Q: The target is an acylphosphatase from unclassified Candidatus Micrarchaeota: MPADKRVECVARGSVQGVFYRALVKQKASMLGVKGYARNEADGSVRIAAEGSETALRDFLRLIKVDDGRRRVEGLEVKWLDAKNEFDSFSIG

The starting design is a 67-residue minibinder: DLVERLRREGFEIRLFRDSRGRVYLITLRFRDKEGEFHVVYHNPRSRREVREALRRIEEILERKGLL

In silico complex, binder last:
């Protein structure tokens, strides 16, 4: 069976104060992806997520939103092997 | 031109343009010892946003000591 993967991301744009982390958690829950989403002082949202490569590719696609209120202008993604650190998806 | 400089230094940076010349996607890919990095800026709404995206890409590379 293929090993799980991990993505570590920085989302930039209109992503704080607009319920973006809640949306990220919703998409993660749909896909069985575990991790966290956290606001950063520079206005970005840091995301760490673990799951199958297929689930993570879908996750990354679904979190690049532009819906009038929330807009992800850029997404920086680092792909890694999973560390198996998470048992749920949390917001911080 | 930042893009031409980065490509000469071996970075896989691409700007995708529509039929009217408008940039609609900017991508950077590179690998280091930790893993693969994919940076995507999509649907910039102005030339200013394109310049800002490129500046952020430069900052990423500077922080990693690659510039």
């Amino acid at each position: 069976m293929p090993a799980d993967k991990r993505v570590e991301c920085v989302a930039r744009g209109s992503v704080q104060g607009v319920f973006y982390r809640a949306l990220v958690k919703q998409k993660a829950s749909m896909l069985g992806v575990k991790g966290y989403a956290r606001n950063e002082a520079d206005g970005s949202v840091r995301i760490a997520a673990e799951g199958s490569e297929t689930a993570l590719r879908d996750f990354l696609r679904l979190i690049k939103v532009d819906d009038g209120r929330r807009r992800v202008e850029g997404l920086e993604v680092k792909w890694l092997d999973a560390k198996n650190e998470f048992d749920s998806f949390s917001i911080g | 031109d930042l893009v031409e400089r980065l490509r000469r230094e071996g970075f896989e940076i691409r700007l995708f343009r529509d039929s009217r010349g408008r940039v609609y996607l900017i991508t950077l890919r590179f690998r280091d010892k930790e893993g693969e990095f994919h940076v995507v800026y999509h649907n910039p709404r102005s030339r200013r946003e394109v310049r800002e995206a490129l500046r952020r890409i430069e900052e990423i590379l500077e922080r990693k000591g690659l510039l």

How does it sit on the target?

A: Its third strand pairs with a target strand, the backbones of binder E36, H38, V40 and H42 hydrogen-bonding to target W79, V77, L75 and E73. At one end, binder E34 forms a salt bridge with target K78. At the other, binder R45 and E49 form salt bridges with target D66 and R71. These structures, and every verdict on whether binding rises, falls or holds, are computed rather than measured.

Q: Is the Y41→G candidate a poorer binder than the starting design?

A: Yes, it is predicted to be far poorer. Binder Y41, in the pairing strand, rests against target E73 and G74. With glycine there, no reliable pose emerges, probably because a broad packing surface is gone and the strand is more flexible.

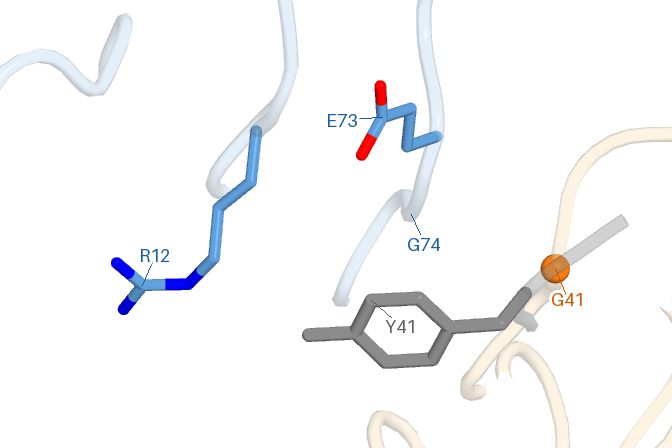
Y41→G near target R12, E73 and G74, with the old side chain in gray, the replacement in orange and target residues in blue. In every panel, a dashed line is a polar contact in that particular model; some don't hold up in repeat predictions, and the text doesn't count them.

Q: Is R45→D + E49→W predicted to improve on the running best?

A: No, it is a large step backward, with no dependable pose. Aspartate in the loop after the pairing strand would put a negative charge near target D66, while tryptophan in the second helix cannot keep the salt bridge to target R71. Either could be responsible.

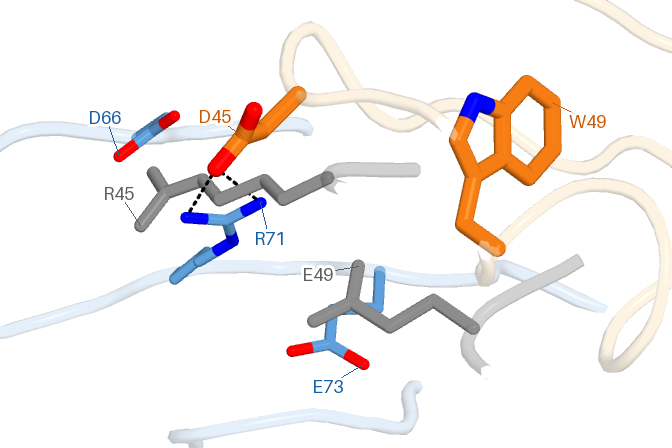
R45→D + E49→W with target D66, R71 and E73.

Q: Estimate whether H38→T + R45→Q improves, impairs or maintains binding.

A: It likely impairs binding. Threonine keeps the backbone bond to target V77 but loses histidine's packing against target W79. Glutamine still leans on target R71 but gives up the salt bridge to target D66. Binder F37 gains contact with target E76, apparently too little to compensate.

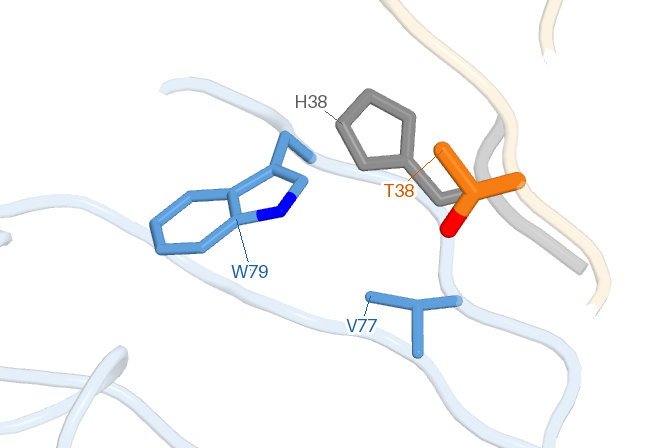
H38→T with target V77 and W79.

Q: Is Y41→F + P44→A a poorer binder than the running best?

A: Yes, far poorer by prediction, and its placement is uncertain. Phenylalanine keeps the ring that lies against target E73 and G74 but lacks the hydroxyl. Binder P44 only grazes target R71, though proline may stiffen its loop. The two effects cannot be separated here.

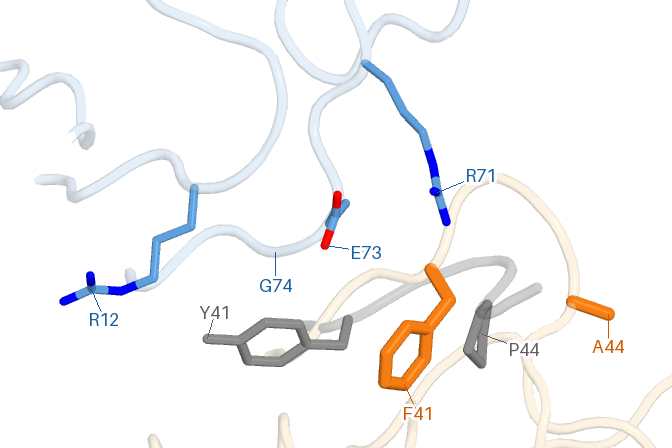
Y41→F + P44→A laid onto the earlier design's pose, with target R12, R71, E73 and G74.

Q: Is F37→Y predicted to be an improvement?

A: Yes, an improvement, and it becomes the running best. Either ring at this strand position packs against target K78. The new contact is elsewhere, a hydrogen bond from binder Y41 to target E76, so the benefit may come indirectly from a small adjustment of the strand.

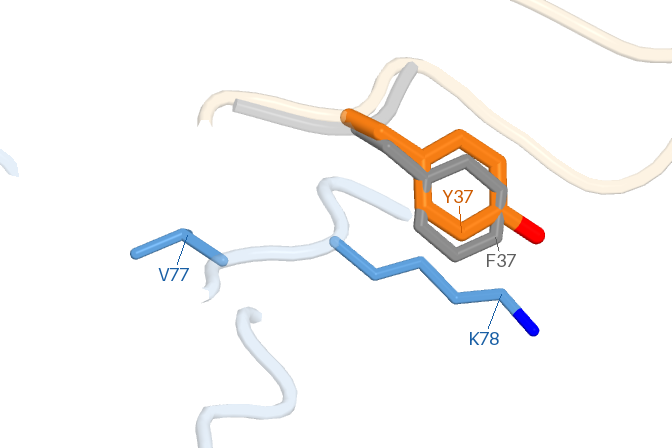
F37→Y with target V77 and K78.

Q: Would you expect R45→S to improve, impair or maintain binding?

A: It likely impairs binding severely, leaving no trustworthy pose. Serine is uncharged and short, so it presumably loses both the salt bridge to target D66 and the packing against target R71. Glutamine keeps that packing, which may explain the milder setback of its candidate.

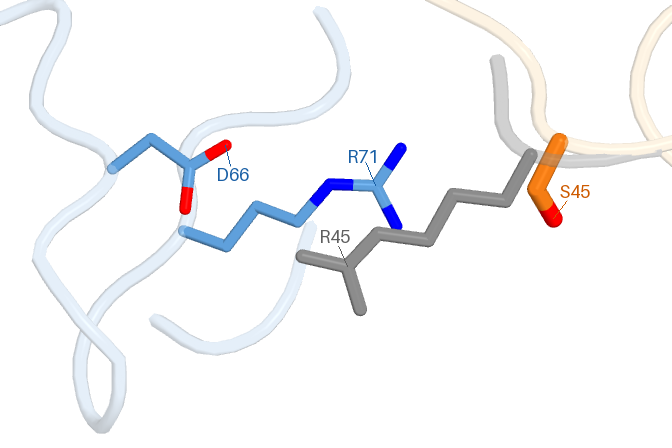
R45→S with target D66 and R71.

Q: Is Y41→F + R45→S a poorer binder than the running best?

A: Yes, it is modelled as far poorer, without a settled pose. Phenylalanine cannot make tyrosine's hydrogen bond to target E76. However, R45→S is very damaging alone, so this candidate says little about the hydroxyl's worth.

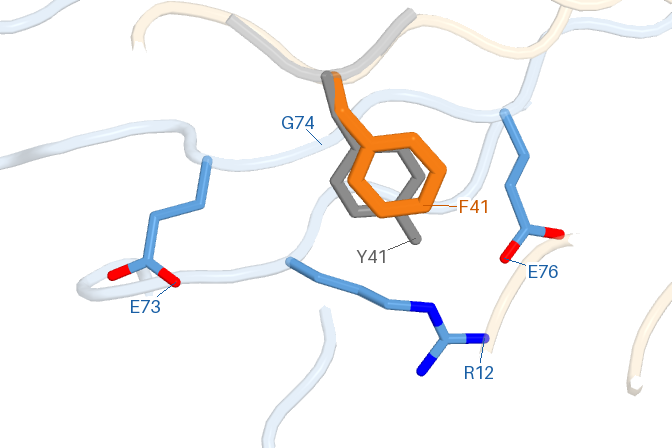
Y41→F with target R12, E73, G74 and E76.

Q: Is F16→L predicted to improve on the running best?

A: No, it is roughly equal and is not kept. Neither side chain, in the binder's first strand, makes lasting contact with the target. Binder R63 is no longer near the similarly charged target R12, but that brings no evident benefit.

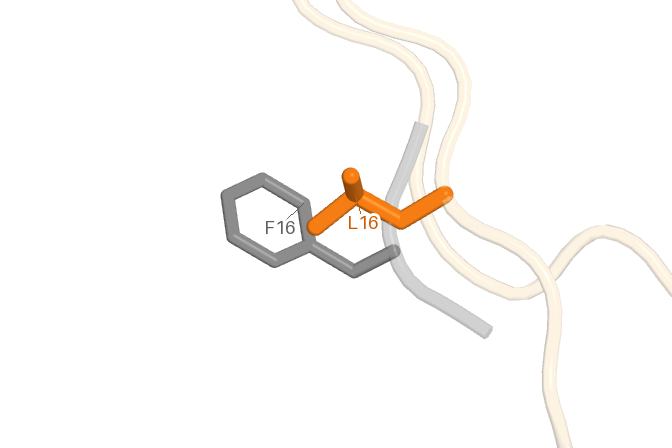
F16→L, with no target residue close enough to draw.

Q: Estimate whether P44→L improves, impairs or maintains binding.

A: It likely maintains binding. Leucine, like proline, only brushes target R71. Binder H42 gains packing against target K64, and binder N43 a hydrogen bond to target D66, yet the running best stands. The loop seems not to require proline, and added contacts need not mean a better design.

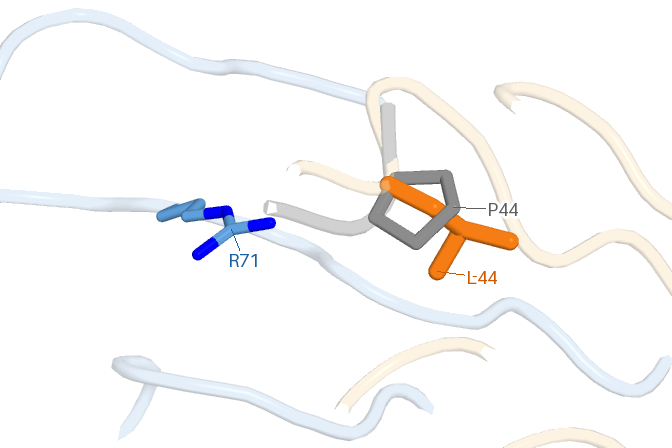
P44→L with target R71.

Q: Is Y41→V a poorer binder than the running best?

A: Yes, it is predicted to be much poorer. Valine hardly reaches target E73 and G74 and loses the hydrogen bond to target E76. Binder E49 also ends up clear of the like charge on target E73, to no avail. Valine suits strands well, so this position appears to need tyrosine's reach, and perhaps its hydroxyl.

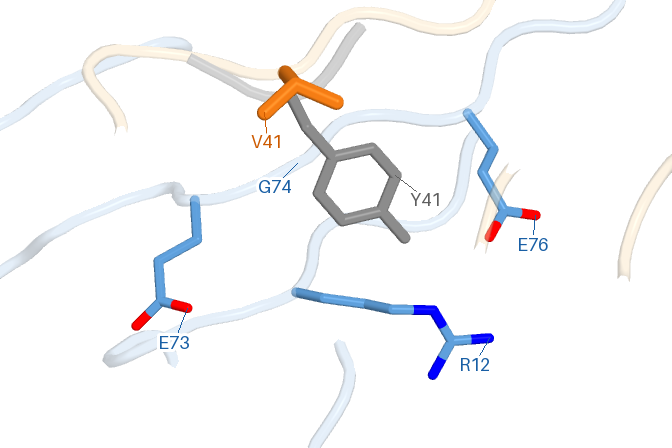
Y41→V with target R12, E73, G74 and E76.

Q: Is R45→E + I60→R predicted to be an improvement?

A: No, it is a large step backward, and no clear pose forms. Glutamate would repel target D66, which binder R45 attracts. In the second helix, arginine replaces an isoleucine that packs against target E76. The charge reversal fits the other losses at position 45, while the effect of I60→R alone is unknown.

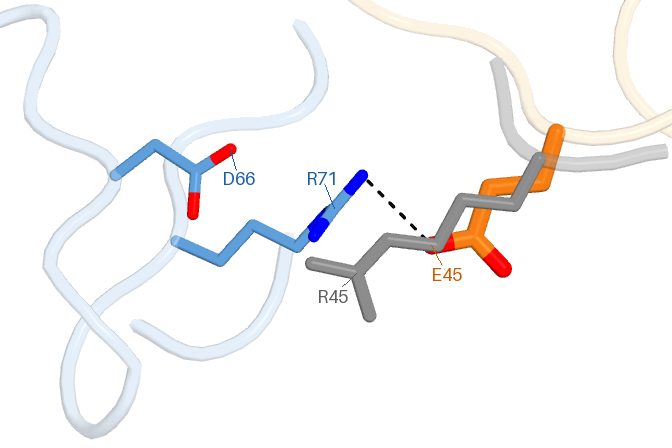
R45→E with target D66 and R71.

Q: Does E49→Y seem likely to improve, impair or maintain binding?

A: It likely impairs binding greatly, and the binder cannot be placed reliably. Binder E49 sits near the negative target E73 but pairs with the positive target R71. Losing that salt bridge, or fitting in a bulky ring, seems to cost more than any relief from repulsion.

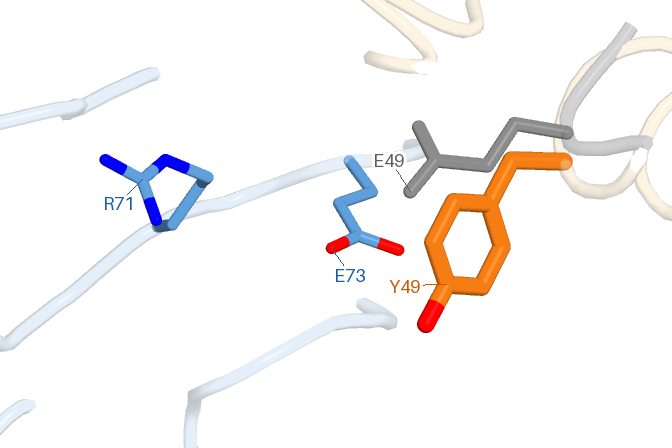
E49→Y with target R71 and E73.

Q: Is Y37→A + E49→Y a poorer binder than the running best?

A: Yes, it is computed to be far poorer, again with an unresolved pose. Alanine removes the ring lying against target K78, and tyrosine removes the charge that pairs with target R71. Since E49→Y alone does great harm, alanine's share is unclear.

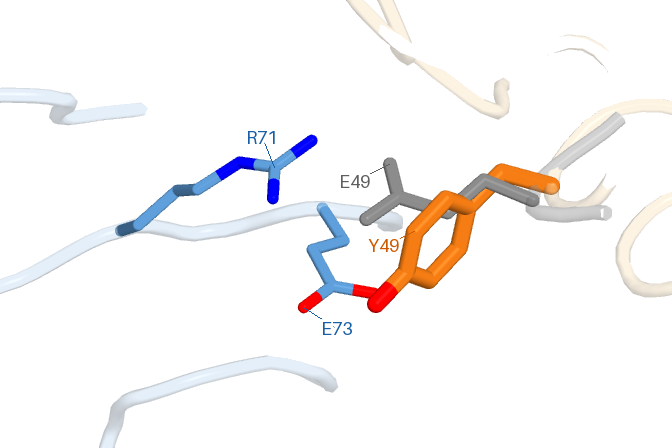
E49→Y laid onto the earlier design's pose, with target R71 and E73.

Q: Is H42→F + R63→K predicted to improve on the running best?

A: Yes, it is a large improvement and becomes the running best. Binder H42 hydrogen-bonds to the backbone of target V72 and pairs with target E73, whereas phenylalanine lies against target G74, whose lack of a side chain may leave room for a flat ring. In the second helix, binder R63 sits near the positive target R12, while lysine has no persistent contact, possibly easing repulsion.

The pose also shifts. Binder Y37 leaves target K78 and takes over the backbone bond to target W79 from binder E36, which now packs against target K78 and L80. Binder E34 loses its salt bridge. Neither replacement can be credited alone.

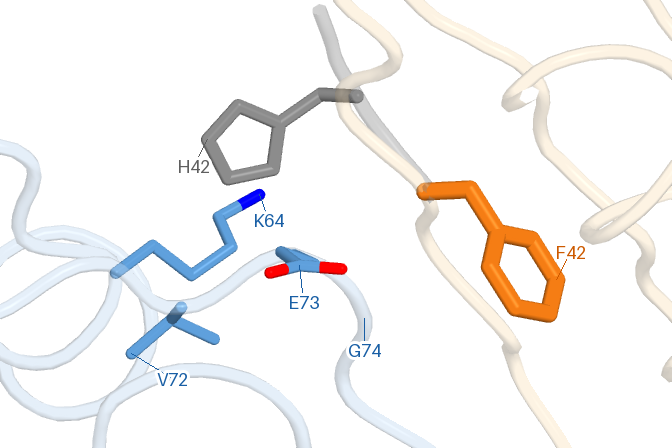
H42→F with target K64, V72, E73 and G74.

Q: Is L2→V a poorer binder than this running best?

A: No, it is predicted to be equivalent, and it is not carried forward. Neither leucine nor valine, in the binder's first helix, steadily touches the target, so the interface probably goes undisturbed.

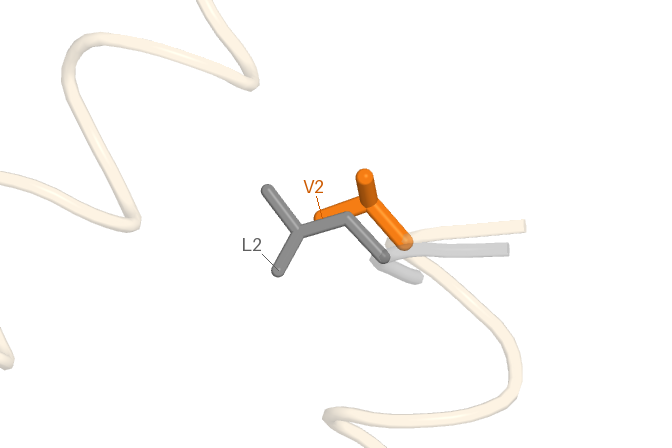
L2→V, with no target residue near enough to show.

Q: Is P44→L + E52→R predicted to be an improvement?

A: No, it is roughly equal, so the running best stays. Binder position 44 still only skims target R71. In the second helix, E52 has no regular target partner, while arginine forms a salt bridge with target E73. The contacts do not explain why this yields no gain.

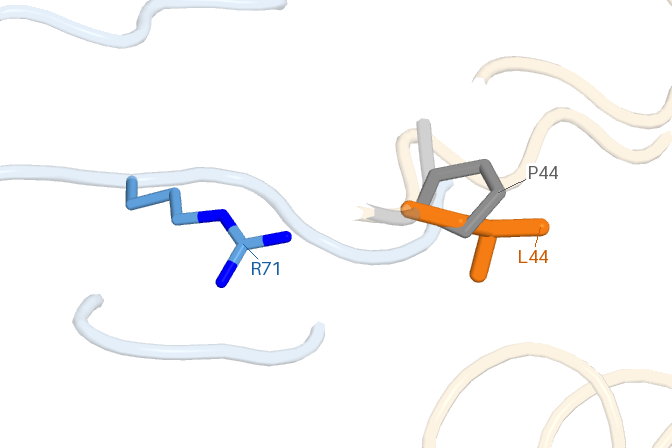
P44→L beside target R71.

Q: Which design is best overall?

A: It carries F37→Y + H42→F + R63→K and is predicted to bind far better than the start, with a confidently modelled interface: DLVERLRREGFEIRLFRDSRGRVYLITLRFRDKEGEYHVVYFNPRSRREVREALRRIEEILEKKGLL

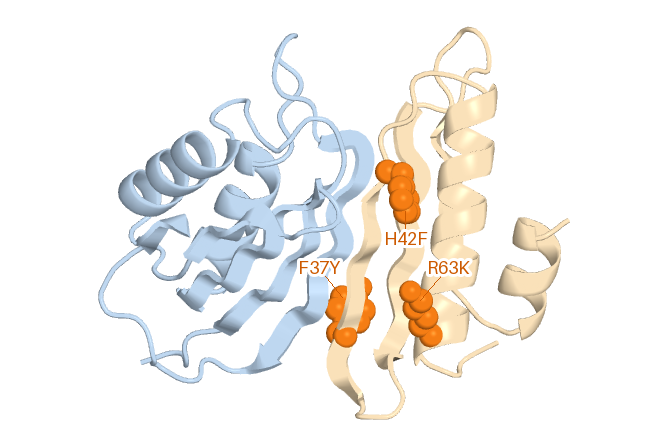
The whole final complex, with the target in pale blue, the binder in pale orange and side chains that differ from the start as orange spheres.

Q: What does this target want from a binder?

A: The predictions favor a strand paired along target E73 to W79. In the best design, binder Y37, V39, Y41 and N43 make backbone bonds to target W79, V77, L75 and E73, a register one residue along from the start.

They also favor aromatic side chains on that strand: tyrosine at 37, now against target W79; tyrosine at 41, now against target K64, L75 and V77; and phenylalanine at 42 over target G74, though that is seen only together with lysine at 63. Complementary charges surround the strand, with binder R45 meeting target D66 and binder E49 meeting target R71. Binder E36 and R56 also form salt bridges with target K78 and E76, but no candidate probes them.

The predictions argue against shrinking binder Y41, giving R45 a neutral or acidic replacement, or trading E49 for a bulky aromatic, although all of that evidence comes from before the pose shifts. Binder positions 2, 16, 44 and 52 tolerate the replacements in the roughly equal candidates, but offer no predicted gain.